Interviewer: How does a small helical protein grip a surface where exposed hydrophobic side chains lie among charged ones? That is the problem on this archaeal PadR family transcriptional regulator, at a site spanning helix, strand and loop.

The target is: MSGTRPIKFRILEILLDGKEYWNYEIVSKIQEEYGMNSAYGRDSINFDIIELASGGMLKDVEQKIDEEGIYKKEFLLHKYVITDFGRSRGSDACLRNL

The starting 83-residue minibinder is: SEKLKEARINDKANNLEFLLKRQSGKYREKIKVVVEFVKDALKNNSESLEELRKYVKEEFLQEAKTKKERRLFEKILQILESN

Structure prediction before any mutation:
Amino acid sequence: MSGTRPIKFRILEILLDGKEYWNYEIVSKIQEEYGMNSAYGRDSINFDIIELASGGMLKDVEQKIDEEGIYKKEFLLHKYVITDFGRSRGSDACLRNL
Amino acid sequence: SEKLKEARINDKANNLEFLLKRQSGKYREKIKVVVEFVKDALKNNSESLEELRKYVKEEFLQEAKTKKERRLFEKILQILESN
């Protein structure tokens, strides 16, 4: 039915509501939507998030240790929010794909 | 805390390993050398993050000949600079 949007574009779309999300929440949603349920898929999506944050489109606003193993036990969890730059890029990309 | 410091090291090492996994062809060997050195230094606490960033900048980023090489070394720096 629908075409597959590029994953980085979809990540920005998810965060356009301006709310803060943990990386595992974003990853889980993308995994479900794109069928990327492997450990490799999980890590690939998480790396896309890191690239968006490094590009100034997302901001890493909170960290905590993954004590329960929601993502990777004893690794770091990161909470993200979209920036004004990310919002601008996400809105433009969405319009172009229509 | 020591637990948080270890978690940050593990996070960086894992992201570096993933960056290497997605490389193929002629760039993989050069990136592998740098990634393995940085991972080892992080895990053995043999170099500070500042020293590692300086190493990557001076030995590899400044000497990069292609846009692809530059981007790859910039990603290594992004991982080292992440929280």
């Amino acid at each position: 039915m629908s075409g597959t949007r590029p994953i980085k574009f979809r990540i920005l779309e998810i965060l356009l509501d301006g709310k803060e999300y943990w990386n595992y929440e974003i990853v889980s949603k993308i995994q479900e939507e794109y069928g990327m349920n492997s450990a490799y898929g999980r890590d690939s999506i998480n790396f896309d998030i890191i690239e968006l944050a490094s590009g100034g489109m997302l901001k890493d606003v909170e960290q905590k240790i993954d004590e329960e193993g929601i993502y990777k036990k004893e690794f770091l969890l990161h909470k993200y929010v979209i920036t004004d730059f990310g919002r601008s890029r996400g809105s433009d990309a969405c319009l172009r794909n229509l | 805390s020591e637990k948080l410091k270890e978690a940050r090291i593990n996070d960086k090492a894992n992201n570096l390993e993933f960056l290497l996994k997605r490389q193929s062809g002629k760039y993989r060997e050069k990136i592998k050398v740098v990634v393995e050195f940085v991972k080892d230094a992080l895990k053995n606490n043999s170099e500070s993050l500042e020293e590692l960033r300086k190493y990557v900048k001076e030995e590899f980023l400044q000497e990069a000949k292609t846009k692809k090489e530059r981007r790859l070394f910039e990603k290594i720096l992004q991982i080292l600079e992440s929280n």

Designer: Its first helix runs along the site, with the fourth alongside. Every structure and binding effect here is a model's prediction, with no experiment behind it. Mutations are always in the binder, and each candidate is compared with the reference, the best design so far.

Interviewer: Take N15Q and F18I. N15 rests on target I50, and F18 on target Y40, D43, S44 and F47. Do they compromise binding?

Designer: Yes, predicted binding weakens. Q15 keeps its contact, but I18 loses target Y40 and S44. The shorter, branched side chain may cover too little surface, though either mutation could be responsible.

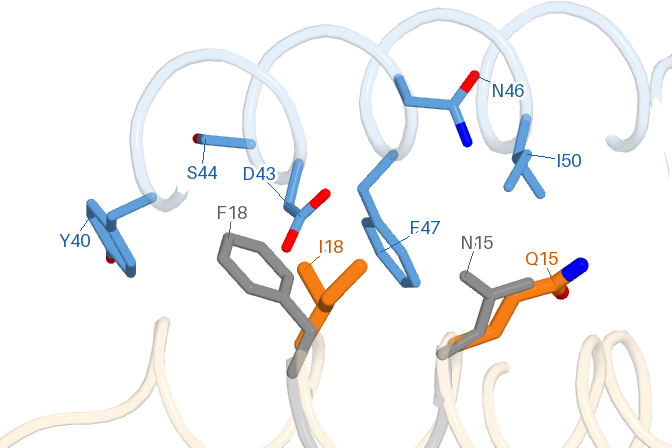
F18I and N15Q near target Y40, F47 and I50, with old side chains gray, new ones orange and target residues blue. These views use one predicted model apiece and draw its polar contacts as dashes; the text follows the consensus of the predictions, so the two can differ.

Interviewer: N10 grazes target F75. Does N10Y retain, exceed or fall short of the reference's binding?

Designer: It is predicted to retain it. The ring also only brushes target F75, so probably buries little. The reference stays.

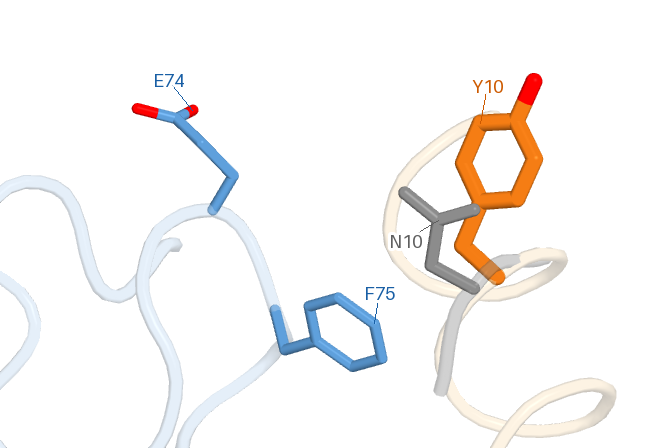
N10Y beside target E74 and F75.

Interviewer: Now N10Q with D11K. Besides N10's light contact, D11 lies against target L76 and hydrogen-bonds to target H78. Is the pair deleterious?

Designer: Severely, in the prediction, and no reliable pose emerges. Lysine cannot accept a hydrogen bond as aspartate can, making D11K the likelier cause.

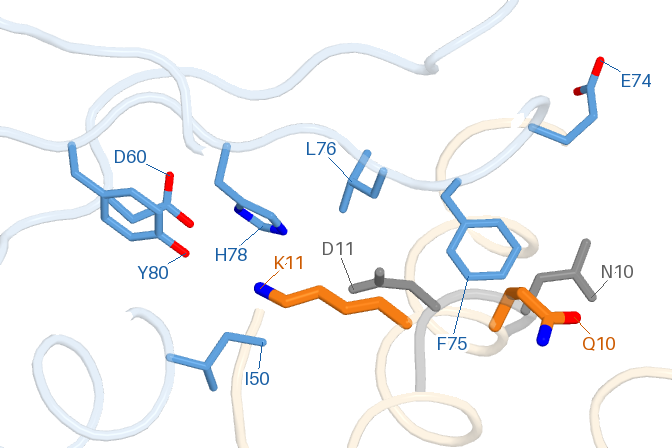
D11K and N10Q near target F75, L76 and H78.

Interviewer: N14 hydrogen-bonds to target K72 and touches target F75. What is the expected effect of N14F?

Designer: It is expected to enhance binding, and becomes the reference. F14 packs against target D43, K72 and F75. Broader packing apparently outweighs the lost hydrogen bond.

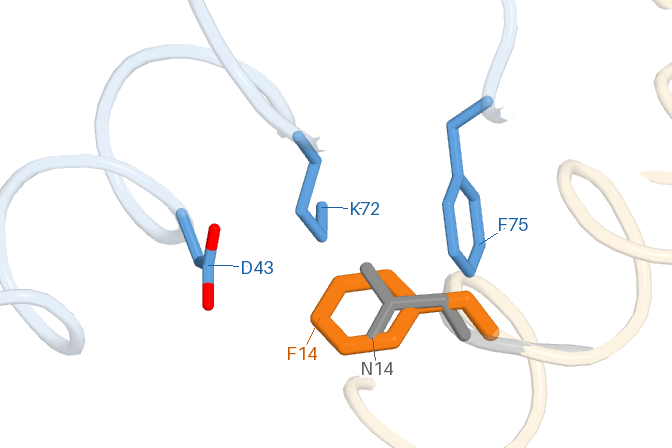
N14F with target D43, K72 and F75.

Interviewer: Q78, on the fourth helix, leans on target S54. Does Q78K compromise binding?

Designer: No, it matches the reference in the model and isn't kept. Lysine makes the same contact. Binder R22 gains a salt bridge to target D48, without evident benefit.

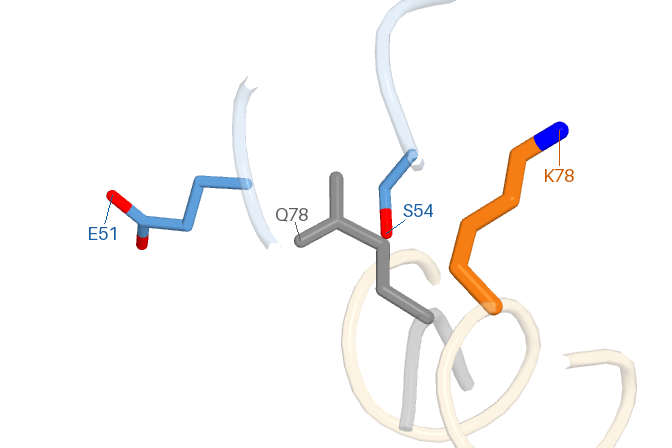
Q78K near target E51 and S54.

Interviewer: Consider L4V, D11P, F14V and Q78D. L4 skims target I65 and L76, while the others hold target H78, F75 and S54, respectively. Does binding hold, rise or fall?

Designer: Predicted binding falls steeply, with no dependable pose. Proline can disrupt a helix and removes the acid at 11, but four mutations prevent assigning blame.

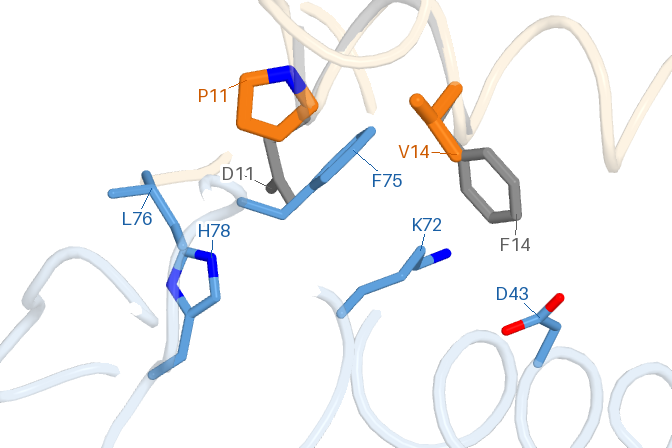
F14V and D11P laid onto the earlier pose, near target K72, F75 and H78.

Interviewer: Is D11I alone deleterious? It replaces the partner of target L76 and H78.

Designer: Yes, strongly, by prediction. I11 shifts onto target F75 and loses the hydrogen bond. Binder N83 picks up a backbone hydrogen bond to target H78, but that apparently cannot replace the carboxylate's.

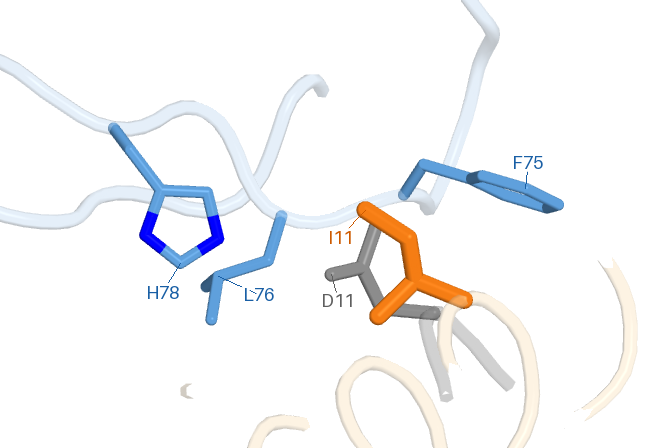
D11I with target F75, L76 and H78.

Interviewer: What should we expect from D11E and Q78R, at the contacts with target H78 and S54?

Designer: No appreciable effect on predicted binding, so the reference stands. E11 still hydrogen-bonds to target H78, and R78 still meets target S54. Either acid seems to serve at 11.

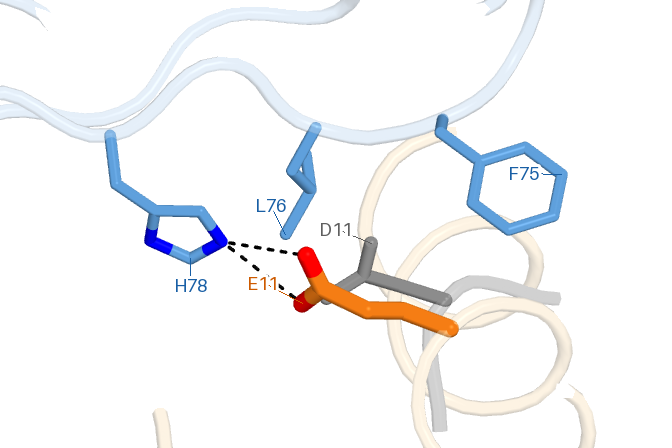
D11E with target F75, L76 and H78.

Interviewer: Next come A7R, N10Q, D11Y and N15D. A7 sits against target I65 and L76, N10 against target F75, and D11 at target H78. N15 grazes target F47 and I50. Is binding compromised?

Designer: Yes, heavily, in the model, which finds no trustworthy pose. Losing the acid could suffice, and arginine may also crowd alanine's space.

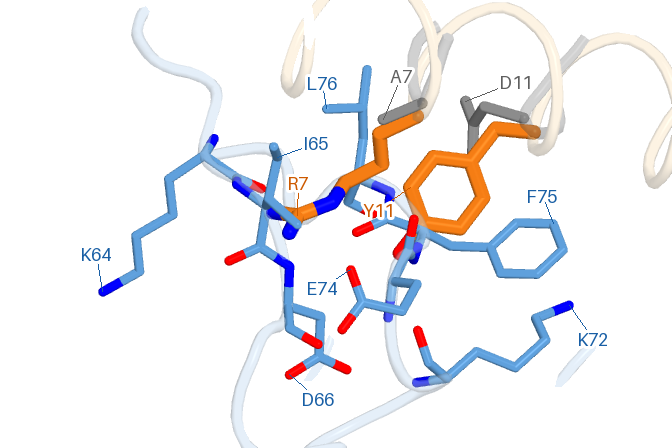
D11Y and A7R laid onto the earlier pose, near target I65, F75 and L76.

Interviewer: Take R8K, N10K, D11E and F14D. R8 hydrogen-bonds to target Q63 and touches target L76. The others contact target F75, H78 and the D43, K72, F75 patch, respectively. Is binding retained, exceeded or reduced?

Designer: Retained, the model says, and the reference stays. Binder K8 loses the hydrogen bond, while E11 keeps its own. D14 forms a salt bridge with target K72, and binder K3 with target E67. Those charge pairs may offset the missing ring.

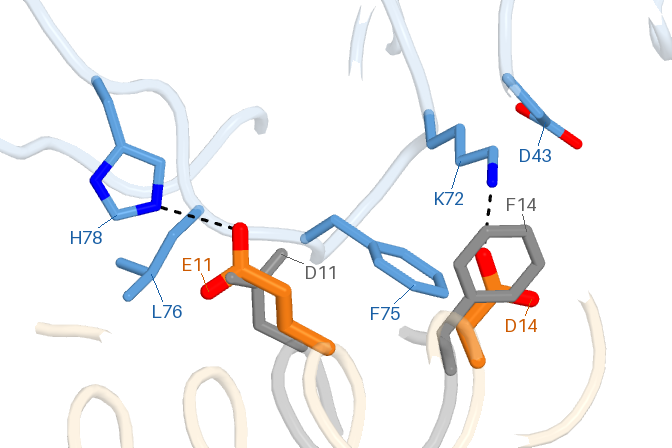
F14D and D11E near target K72, F75 and H78.

Interviewer: L4 has only glancing contact with target I65 and L76. Is L4F deleterious?

Designer: No, it is predicted to be neutral and isn't adopted. F4 spreads over target Q63, K64, I65 and L76, but binder R8 loses its hydrogen bond to target Q63. The two may cancel.

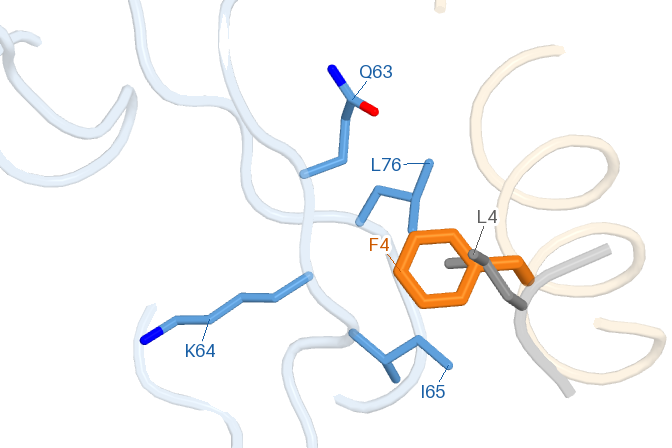
L4F with target Q63, K64, I65 and L76.

Interviewer: What about R8L, R22W and I79A? R8 contacts target Q63 and L76, R22 brushes target Y40 and F47, and I79 rests on target F47.

Designer: They are expected to diminish binding. L8 keeps only target L76, W22 settles on target Y40, and A79 still reaches target F47. Losing both arginines or shrinking 79 could explain it.

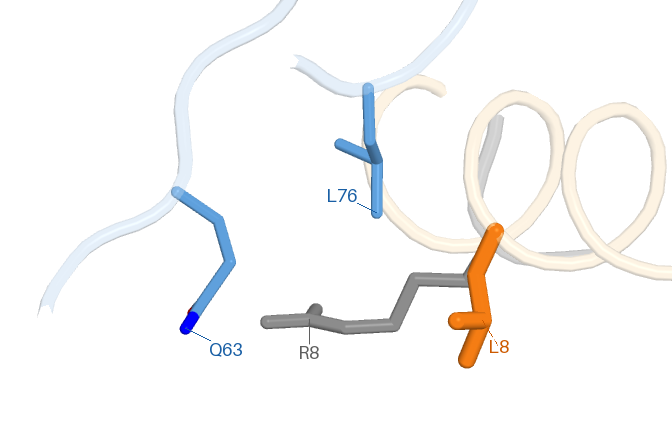
R8L with target Q63 and L76.

Interviewer: Now R8K, F14D, F37K and K75E. R8 and F14 have the partners just described, F37 has no lasting target contact, and K75 forms a salt bridge with target E51. Do they compromise binding?

Designer: Yes, as modelled. E75 puts an acid beside target E51, and D14 nears target D43 while pairing with target K72. K37 stays off the interface. Since R8K and F14D were tolerated in another combination, I suspect repulsion at 75 or a folding cost from F37K.

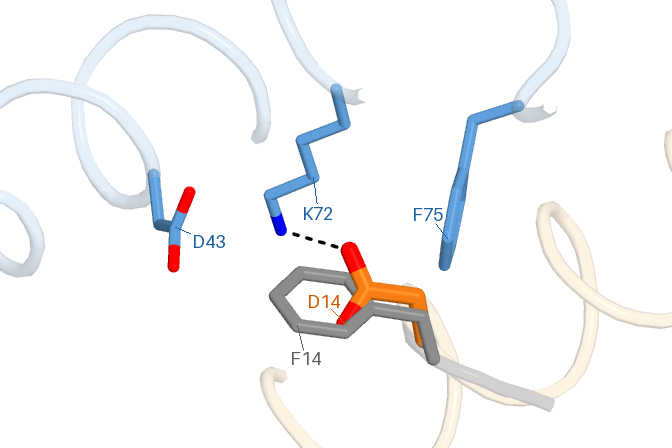
F14D with target D43, K72 and F75.

Interviewer: Consider K3R, N10S, E63K and N83Q. K3 touches target I65, N10 target F75, and N83 target D60 and Q63. Binder E63 has no stable contact. Does this candidate equal, exceed or trail the reference?

Designer: It exceeds it in predicted binding and replaces it. R3 keeps target I65 and forms salt bridges with target E67 and E74, a plausible though unisolated cause. The other three add no partners.

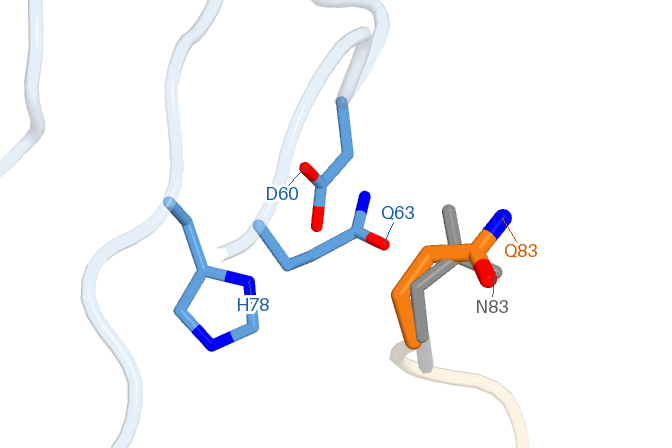
N83Q near target D60, Q63 and H78.

Interviewer: Are R8F and R22K deleterious? R8 engages target Q63 and L76, and R22 lightly touches target Y40 and F47.

Designer: Yes, predicted binding drops sharply. F8 loses the hydrogen bond, K22 only skims target Y40, and binder K75 leaves target F47. These modest changes don't fully explain so large a drop.

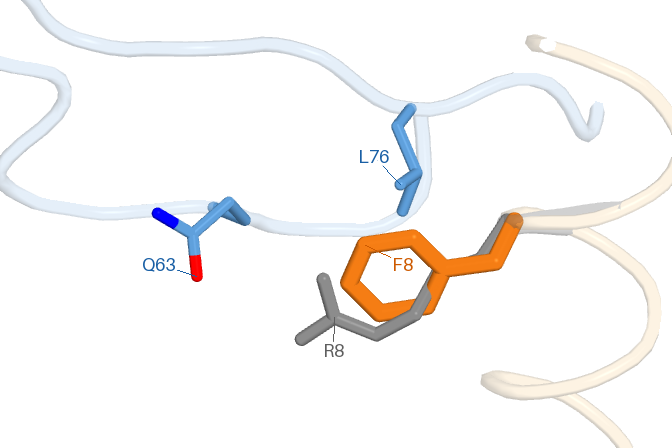
R8F with target Q63 and L76.

Interviewer: A7 nestles against target I65 and L76, and L19 grazes target F47. What do you expect of A7F with L19N?

Designer: Much weaker predicted binding, without a credible pose. The ring may not fit at 7, or asparagine may suit the hydrophobic surroundings of 19 poorly.

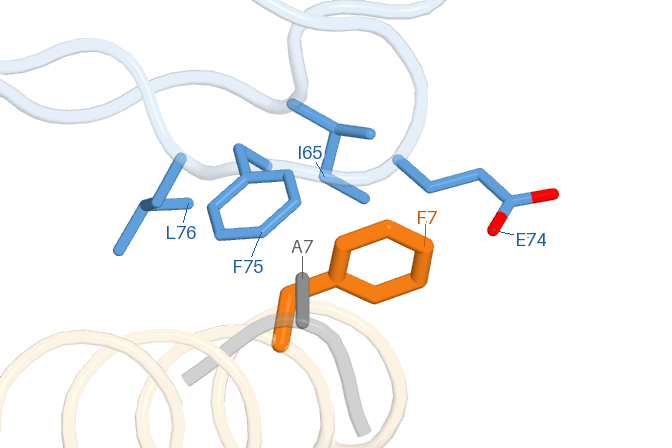
A7F near target I65, F75 and L76.

Interviewer: K75 touches target F47 and pairs with target E51, while Q78 meets target S54. Do K75L and Q78K compromise binding?

Designer: No, they are a predicted improvement and give the new reference. L75 packs against target F47 and E51, K78 keeps target S54, and binder R22 gains a hydrogen bond to target S44. Q78K alone was neutral earlier, so hydrophobic packing by leucine is the likelier contributor.

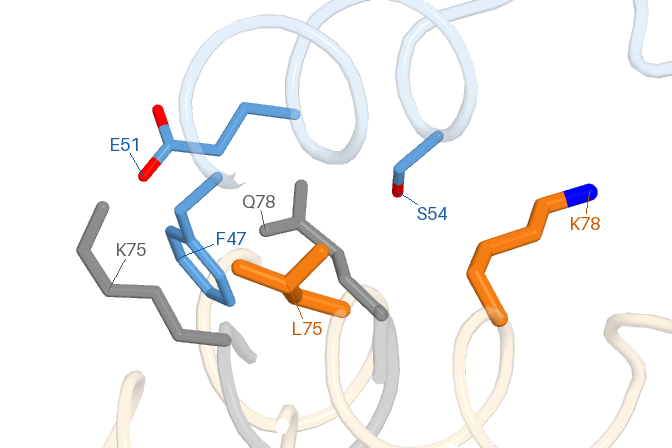
K75L and Q78K with target F47, E51 and S54.

Interviewer: Take R3Y, L19F, R22A and L75F. R3 pairs with target E67 and E74, and both leucines touch target F47. R22 now bonds to target S44, D48 and E51. Is binding kept, raised or lowered?

Designer: Greatly lowered, by prediction. Both phenylalanines reach target F47, but Y3 trades its salt bridges for a hydrogen bond to target E74, and A22 loses contact. The rings probably cannot compensate for the lost charge pairs.

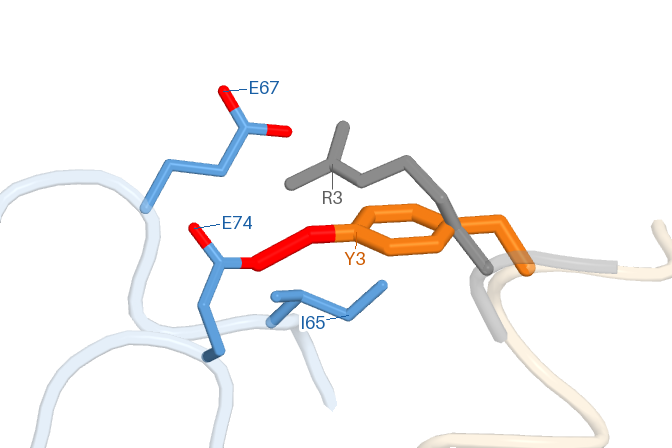
R3Y with target I65, E67 and E74.

Interviewer: Are A13I, F18M and N44K deleterious? F18 covers target Y40, D43, S44 and F47, while A13 and N44 make no persistent target contact.

Designer: No, they are advantageous in the model and are kept. M18 holds the same partners, I13 and K44 stay off the target, and binder R22 approaches the like charge of target K8. The contacts don't explain the gain, though flexible methionine might fit better.

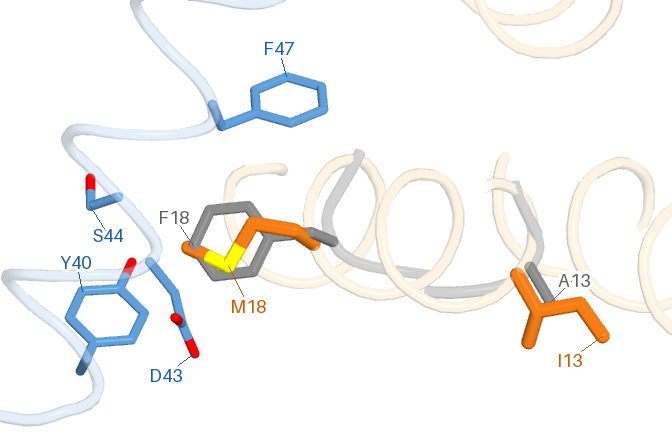
F18M and A13I near target Y40, D43, S44 and F47.

Interviewer: Which design is best overall?

Designer: That last candidate, with a confidently modelled interface and far stronger predicted binding than the start. It carries K3R, N10S, A13I, N14F, F18M, N44K, E63K, K75L, Q78K and N83Q.

Its sequence is: SERLKEARISDKIFNLEMLLKRQSGKYREKIKVVVEFVKDALKKNSESLEELRKYVKEEFLQKAKTKKERRLFELILKILESQ

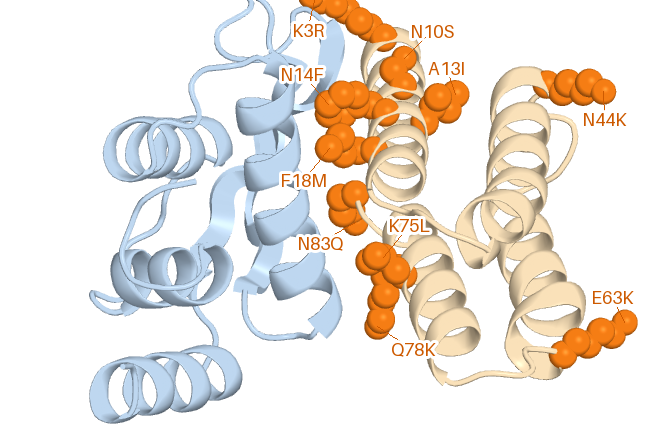
The final complex, target pale blue and binder pale orange, with side chains that differ from the start as orange spheres.

Interviewer: What does this target want from a binder?

Designer: Most clearly, the predictions favor an acid at binder position 11 for target H78. They favor phenylalanine over asparagine at 14, beside target K72 and F75, although aspartate can serve in combination.

Evidence from combined mutations is less certain. It favors methionine or phenylalanine at 18 and aliphatic side chains at 19, 75 and 79, all around target F47. It also favors arginine at 3 for target E67 and E74, arginine at 22 for target D48 and E51, and a small residue at 7. Positions 4, 10 and 78 tolerate some variety.

The predictions discourage removing the acid at 11, adding bulk at 7, placing an acid beside target E51, and replacing the arginines at 3, 8 and 22 with hydrophobic side chains.